Mutation trials on an antibody Fv against the ribonuclease 3 DRBM domain

The starting design was a 234-residue antibody Fv modelled against the double-stranded RNA-binding (DRBM) domain of ribonuclease 3 from Borreliella afzelii. All structures and binding effects here were computed, and would need experiments to confirm them.

Target sequence: DYKSLLQEYVQKKYKISPNYKLDKEIGPDHDKVFCVELYVGEKFISNGKGKSKKEAEMRAAEVALKAMED

Starting design: VH: QVQLVQSGAEVKKPGASVKVSCKASGYTFTVRLINWMRQAPGQGLEWMGWINNSNGKTTYADKFQGRVTFTLDTSISTAYMELSRLRSDDTAVYYCARSFDPFSLNSPMDIWGQGTLVTVSS VL: DVVMTQSPLSLPVTLGQPASISCRSSQSVVDSNGINYLHWYLQKPGQSPQLLIYEASNRASGVPDRFSGSGSGTDFTLKISRVEAEDVGVYYCMQSFDTPWTFGQGTKLEIK

The predicted pose of the binder on its target:
């Protein structure tokens, strides 16, 4: 679970939680795409998109964890 | 494999501008900061500022505010530093460096470019 | 601006002997979570700086364990337990707590 892994790392080192902020919703009501921004503290980290807020958040967290691997 | 490669040395006259490129490879360019530093001949290191590659936000050291601009071309994983109205005391080696910790705005730099000598003389 | 003061500025050392470099900041560089935003770099002759120690005491990847960092708040120390020829260069401390980020003046380590 990308969100759980990111939470664990960020909480351990920085004593805060990752913050997911809904940026916008795109498309018709029955086929919406949710766009989420991920922050750690004041630092903007990544975006994520998905058919639900949870999916969008998972995608943003995945980008962040990928960056940790270099 | 992770590296930053900078553009070549430049000779400029006072009053001109210089634009130094910094091409990244081997890592996820968009999550980490790029910092810019300079080092005058025989002198110590001086931080000029950073750019957040994920959203283009910049922070400039007050000394350079109004004369320096950091930009990005994310399609080619390249950061740029432009310094205008050059003076002889801007003669230095200019370095780009990536942030070590992708989650911190206060991260030190782990990978540095090779440096670009900019000489400003009449 | 946070002023970073290193001592000594020149450090001649006999091979195999220990070396110690001090760095003092004009203001605290530790945050409310206990993270010291104080880092050490080595610039070998003709090279770009390389990160040695981050956040006061953590060795960067590939840095030999003869290097260690300590301190908190305003007083920091870099130690080399046994100096080797490859350790020659200029050592800089740097704070990343407040902008502008600032470096110490450098300590030139030489083999005597």
């Amino acid at each position: 679970d990308y969100k759980s892994l990111l939470q664990e790392y960020v909480q351990k080192k920085y004593k805060i939680s990752p913050n997911y902020k809904l940026d916008k919703e795109i498309g018709p009501d029955h086929d919406k795409v949710f766009c989420v921004e991920l922050y750690v503290g004041e630092k903007f980290i990544s975006n994520g998109k998905g058919k639900s807020k949870k999916e969008a958040e998972m995608r943003a967290a995945e980008v962040a964890l990928k960056a940790m691997e270099d | 494999q992770v590296q930053l490669v900078q553009s070549g040395a430049e000779v400029k006259k006072p009053g001109a501008s210089v634009k130094v490129s910094c091409k990244a490879s081997g890592y996820t360019f968009t999550v980490r900061l790029i910092n810019w530093m300079r080092q005058a001949p025989g002198q110590g290191l001086e931080w000029m500022g950073w750019i957040n590659n994920s959203n283009g936000k910049t922070t400039y050291a007050d000394k350079f505010q109004g004369r320096v601009t950091f930009t990005l071309d994310t399609s080619i994983s390249t950061a740029y530093m432009e310094l205008s109205r050059l003076r002889s005391d801007d003669t230095a080696v200019y370095y780009c460096a990536r942030s070590f910790d992708p989650f911190s705005l206060n991260s030190p730099m782990d990978i540095w470019g090779q440096g670009t000598l900019v000489t400003v003389s009449s | 601006d946070v002023v970073m003061t290193q001592s000594p500025l020149s450090l001649p050392v006999t091979l195999g002997q220990p070396a110690s470099i001090s760095c003092r900041s004009s203001q605290s560089v530790v945050d409310s979570n206990g993270i010291n935003y104080l880092h050490w770099y080595l610039q070998k002759p003709g090279q770009s700086p390389q990160l040695l120690i981050y956040e006061a005491s953590n060795r960067a990847s590939g840095v030999p364990d003869r290097f260690s960092g300590s301190g908190s708040g305003t007083d920091f120390t870099l130690k080399i337990s046994r100096v080797e020829a490859e350790d020659v260069g200029v050592y800089y401390c740097m704070q990343s707590f407040d902008t502008p980020w600032t470096f110490g003046q450098g300590t030139k380590l030489e083999i005597k």

Numbering is sequential along each chain and follows no antibody scheme. Binder residues are labelled VH or VL, and the rest belong to the target.

The Fv sat where the target's helices meet its strands. In CDR-H3, VH Phe103 lay among target Leu6, Tyr9, Val40, Ile45, Ala64 and Met68, with VH Pro102 beside it on Ala67 and Met68. VH Asp101 and VL Glu55 formed salt bridges with target Lys13, while VH Asp101, VH Ser104, VL Asn33 and VL Ile35 surrounded Tyr14. Target Lys43 was hydrogen bonded to the backbones of VH Val31 and VH Pro102, and flanked by VH Leu33 and VH Leu105. CDR-H2 rested on target Phe44, and CDR-H1 reached Ala67 and Asp70.

In trial 1, VH P102Y/S104L was expected to lower affinity for the target sharply. The proline had touched target Ala67 and Met68 and bonded to Lys43 through its backbone, and the serine had rested against Tyr14. The variant could not be placed with confidence. Larger side chains may have crowded the tip of CDR-H3, though the pairing hid which mattered. The starting design remained the running best.

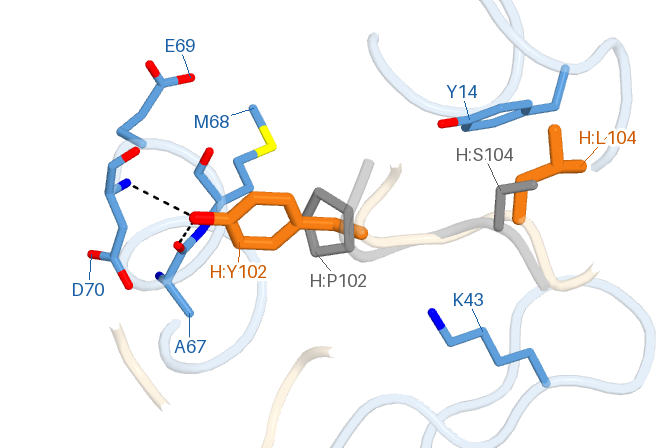
VH P102Y/S104L near target Tyr14, Lys43, Ala67 and Met68, with old side chains in gray, new ones in orange and target residues in blue. Throughout, dashed lines are the polar contacts of just the one model drawn; the text follows the consensus of the predictions, so the two can differ.

Trial 2 suggested that VH V31K with VL I35Q may render the binder, relative to the running best, far less potent in predicted binding. VH Val31 had lain against target Ala67, with its backbone bonded to Lys43, and VL Ile35 had leaned on Tyr14. No reliable pose emerged. Both mutations replaced a branched hydrophobic group with a longer polar one, plausibly a poor match for a methyl group and an aromatic ring. Neither was kept.

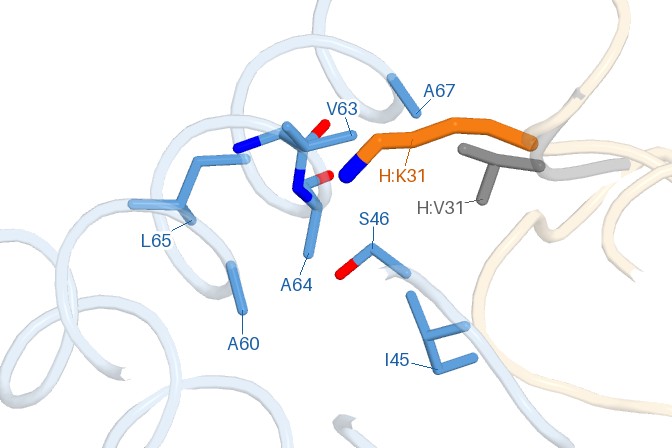
VH V31K, laid onto the earlier design's pose, near target Ile45, Val63, Ala64 and Ala67.

In trial 3, the predicted affinity conferred by VH N52F trailed that of the running best. This CDR-H2 asparagine had only grazed target Lys43 and Phe44, yet the phenylalanine variant had no dependable placement and was dropped. Light contact did not necessarily mean there was room for a ring.

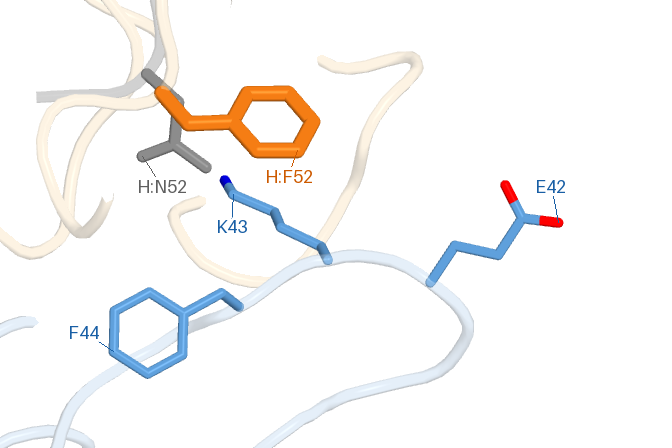
VH N52F beside target Glu42, Lys43 and Phe44.

In trial 4, the VH S104Y change seemed to hurt predicted binding badly. The serine had fitted against target Tyr14, and with tyrosine there the pose became uncertain. Together with the leucine in trial 1, this suggested limited space at VH position 104, although only the tyrosine was tested alone. The serine stayed.

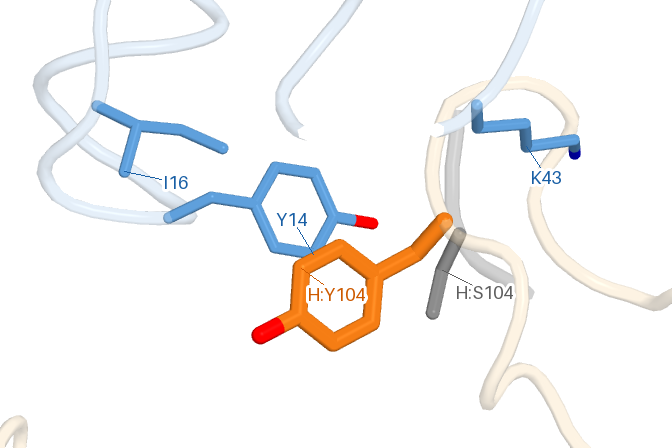
VH S104Y near target Tyr14, Ile16 and Lys43.

In trial 5, VH L33R/L105R was expected to lower affinity greatly. Both leucines had flanked target Lys43, and VH Leu105 had also touched Glu42. The variant gave no trustworthy complex and was set aside. Leucine can cover the hydrocarbon stem of a lysine, whereas the arginines would have brought positive charge close to it, a likely source of repulsion.

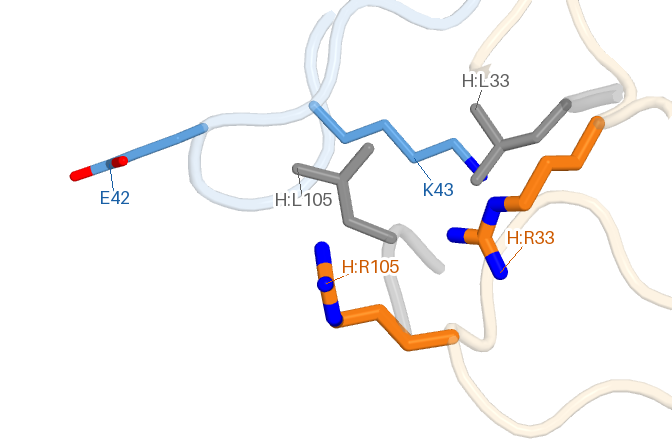
VH L33R/L105R beside target Glu42 and Lys43.

Trial 6 indicated that VH S54G may render the binder far more potent in predicted binding than the running best. The CDR-H2 serine had pressed against target Phe44 and hydrogen bonded to its backbone, while glycine only brushed that residue. Lost contacts did not explain a gain. Glycine may have permitted a more comfortable turn or let its neighbors settle against the strand. This variant became the running best.

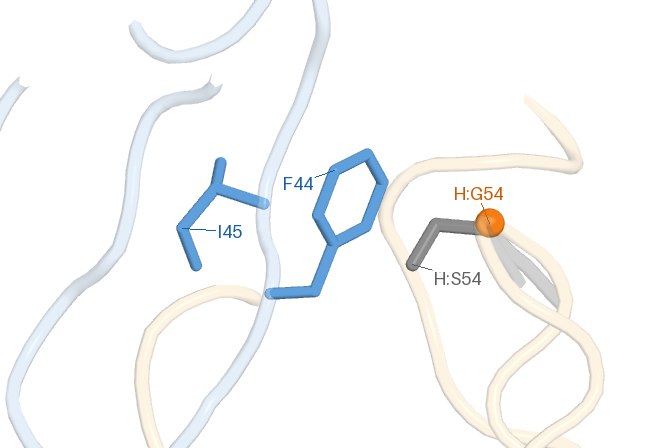
VH S54G near target Phe44 and Ile45.

In trial 7, the computed affinity conferred by VL A60L roughly equalled that of the running best. Neither alanine nor leucine at this CDR-L2 position kept any consistent contact with the target, so the added hydrophobic surface had no apparent partner. The mutation was not carried forward.

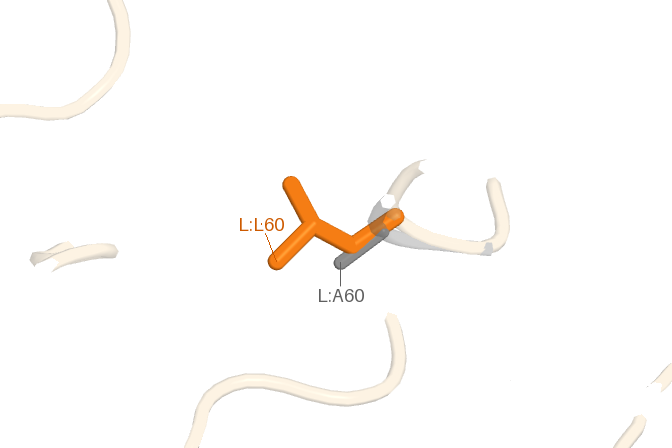
VL A60L, with no target residue near enough to be drawn.

In trial 8, the VH L105R change, now alone, seemed to hurt predicted binding. The arginine formed a salt bridge with target Glu42 and still lay along Lys43, but the backbone hydrogen bond from VH Val31 to Lys43 disappeared. The new ion pair apparently did not pay for disturbing the arrangement around that lysine. The loss was smaller than in trial 5, though the backgrounds differed. The leucine was retained.

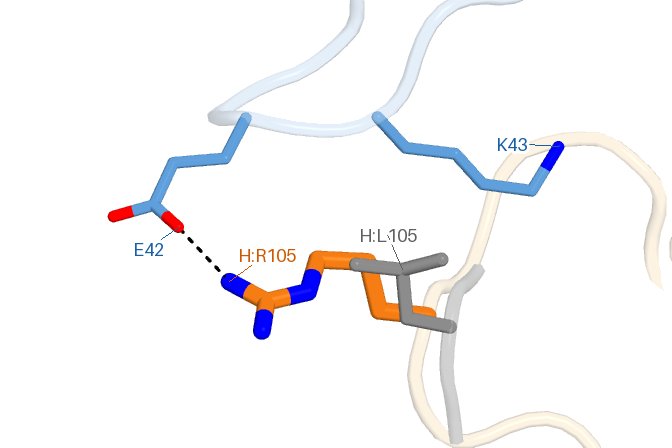
VH L105R beside target Glu42 and Lys43.

In trial 9, VH N55D/N106E was expected to leave affinity essentially intact. VH Asp55 rested on target Phe44 as the similarly shaped asparagine had, and VH position 106 had no lasting target contact before or after. The extra negative charges found no partner, and the running best was unchanged.

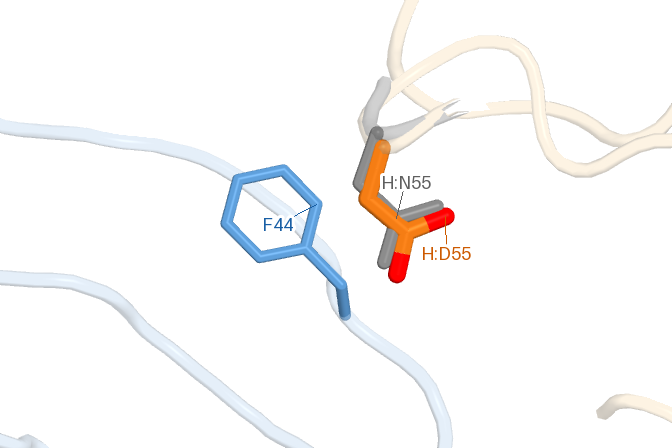
VH N55D beside target Phe44.

Trial 10 suggested that VH L105Y may leave the binder about as potent in predicted binding as the running best. Tyrosine kept the contact with target Lys43 and gave up the one with Glu42. Set against trial 8, this implied that the position accepted an uncharged ring more readily than a positive charge. The mutation was not adopted.

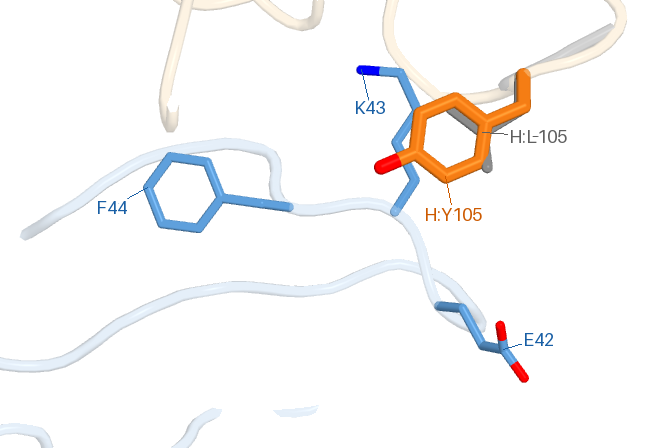
VH L105Y near target Glu42, Lys43 and Phe44.

In trial 11, the modelled affinity conferred by VH Y27K/P102D about matched that of the running best. The contacts nevertheless shifted considerably. VH Lys27 scarcely reached target Asp70, where the tyrosine had rested. VH Asp102 left the proline's partners, Lys43 and Met68, for a salt bridge with Lys13 and side-chain and backbone hydrogen bonds to Tyr14.

Elsewhere, VH Val31 lost its hold on target Lys43 and Ala67, and VH Thr28 lost a backbone hydrogen bond to Asp70. In exchange, VH Thr30 met Ala67 and the backbone of VH Ser104 bonded to Lys43. Gains and losses appeared to cancel, and neither mutation was kept.

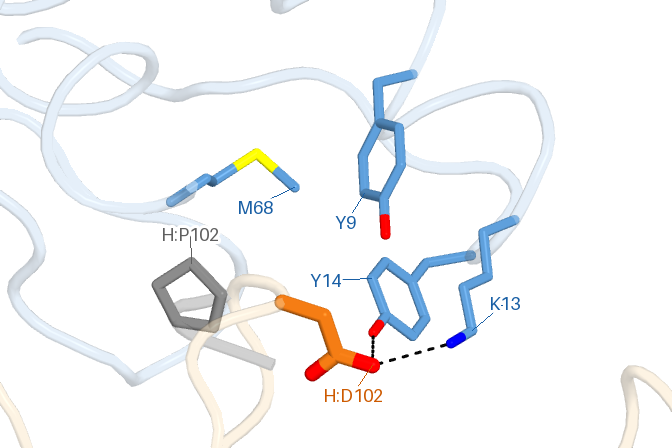
VH P102D near target Tyr9, Lys13, Tyr14 and Met68.

In trial 12, the combination of VH S99A and VL W101F seemed to help predicted binding. Neither position, in CDR-H3 and CDR-L3 respectively, touched the target steadily before or after, and VH Ser104 lost its contact with target Tyr14. The contacts therefore did not account for the gain. Altered packing behind the binding loops was one possibility, but neither mutation could be credited alone. Both joined VH S54G in the running best.

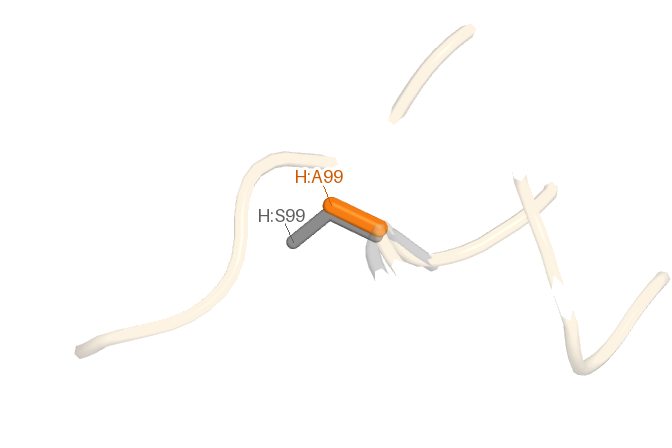
VH S99A, with no target residue close enough to be shown.

In trial 13, VH N55V with VL Y37F was expected to lower affinity by a wide margin. The valine still lay against target Phe44. VL Tyr37 had only skimmed Tyr14, but phenylalanine made no steady contact, and VL Ile35 also came away from that ring. Weaker VL support around target Tyr14 was a plausible cause, though a branched residue could also have strained the CDR-H2 turn. The pair was discarded.

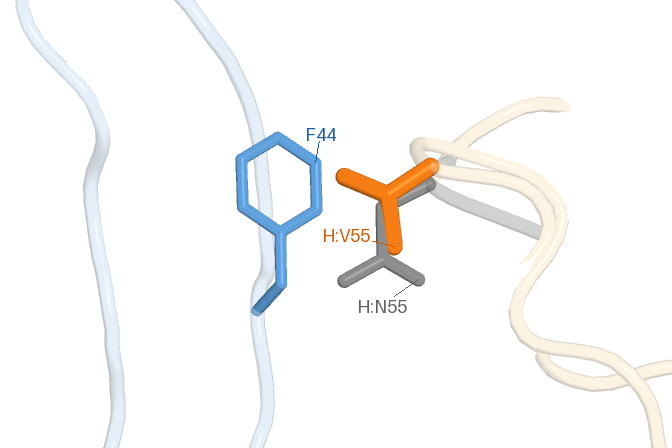
VH N55V beside target Phe44.

Trial 14 indicated that VH D101E/F103W may render the binder far less potent in predicted binding than the running best. The aspartate had engaged target Lys13 and Tyr14, and the phenylalanine had occupied the hydrophobic patch around Ile45, Ala64 and Met68. No convincing pose was found for the variant. Each mutation preserved the general chemistry while adding size, which suggested that at least one of these sites needed a close fit. Neither was retained.

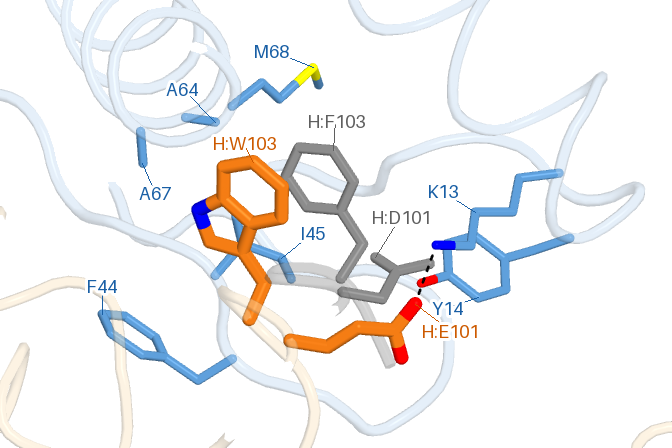
VH D101E/F103W near target Lys13, Tyr14, Ile45, Ala64 and Met68.

In trial 15, the predicted affinity conferred by VH G54S/P102I fell far behind that of the running best. The restored serine pressed on target Phe44 again. VH Ile102 kept the backbone bond to Lys43 and touched Ala64 and Met68 in place of Ala67. VH Arg98 gained a hydrogen bond to the backbone of target Asp70 and VH Phe103 reached Val10, while VH Leu105 lost Glu42. The added contacts were thus a poor guide. Trial 6 made the return to serine a likely contributor, but the isoleucine's share remained unknown. The pair was dropped.

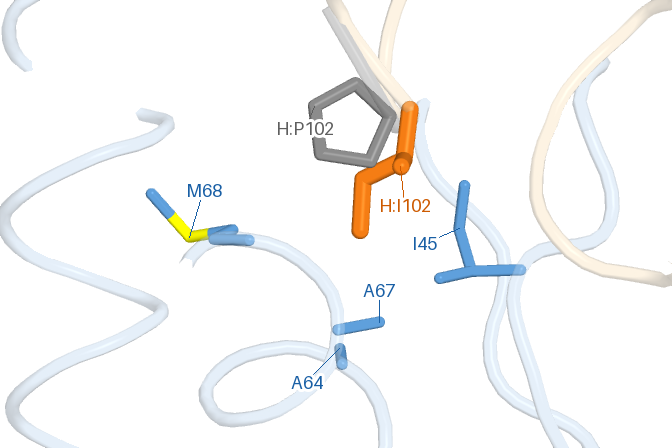
VH P102I near target Ile45, Ala64, Ala67 and Met68.

In trial 16, the VH F100L change seemed to do almost nothing to predicted binding. Although adjacent to VH Asp101, this position held no stable target contact as either residue. Any supporting role it had was apparently served by leucine too, and the running best stood.

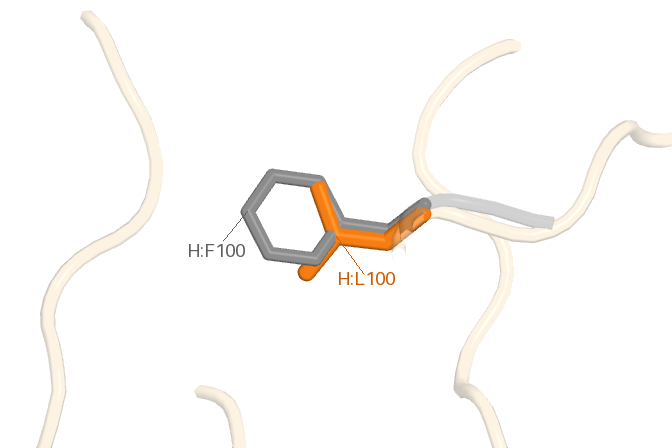
VH F100L, with no target residue within drawing range.

In trial 17, VH N106Q was expected to leave affinity about where it was. Neither amide engaged the target consistently, in line with the glutamate in trial 9. The mutation was not taken forward.

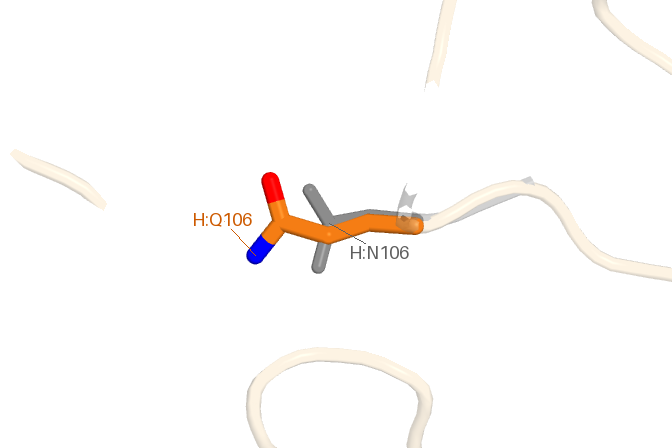
VH N106Q, with no target residue close enough to appear.

The overall best was the design from trial 12, carrying VH S54G/S99A and VL W101F. Its predicted binding was far better than that of the start, and its interface was modelled with confidence. Most starting contacts survived, apart from those of VH positions 54 and 104. VH Asn52 now hydrogen bonded to the backbone of target Phe44, and VH Thr28 touched Ala67 and bonded to Asp70.

Final design: VH: QVQLVQSGAEVKKPGASVKVSCKASGYTFTVRLINWMRQAPGQGLEWMGWINNGNGKTTYADKFQGRVTFTLDTSISTAYMELSRLRSDDTAVYYCARAFDPFSLNSPMDIWGQGTLVTVSS VL: DVVMTQSPLSLPVTLGQPASISCRSSQSVVDSNGINYLHWYLQKPGQSPQLLIYEASNRASGVPDRFSGSGSGTDFTLKISRVEAEDVGVYYCMQSFDTPFTFGQGTKLEIK

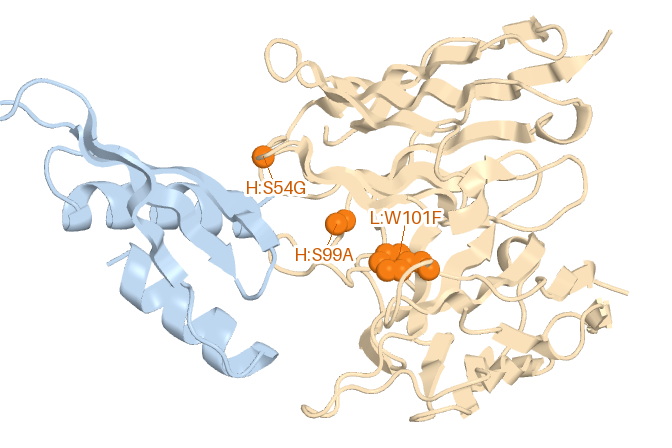
The whole final complex, with the target in pale blue, the binder in pale orange and side chains that differ from the start as orange spheres.

For this target, the predictions favored keeping VH Phe103 in the hydrophobic patch between helices and strands, with the acidic VH Asp101 and VL Glu55 at Lys13 and the hydrophobic VL Ile35 at Tyr14. Around target Lys43 they favored backbone hydrogen bonds from VH Val31 and VH Pro102, and uncharged flanking side chains: leucine at VH 33, and leucine or tyrosine at VH 105. Several of these preferences rested on persistent contacts or paired mutations only.

The predicted gains came from glycine at VH 54, beside target Phe44, and from the pairing of VH Ala99 with VL Phe101, neither in steady contact with the target. The predictions argued against bulky rings at VH 52 and VH 104, arginine beside target Lys43, enlarging VH 101 and VH 103 together, and making VH 31 and VL 35 both polar. Overall they favored preserving the central contacts and trimming selected side chains around them.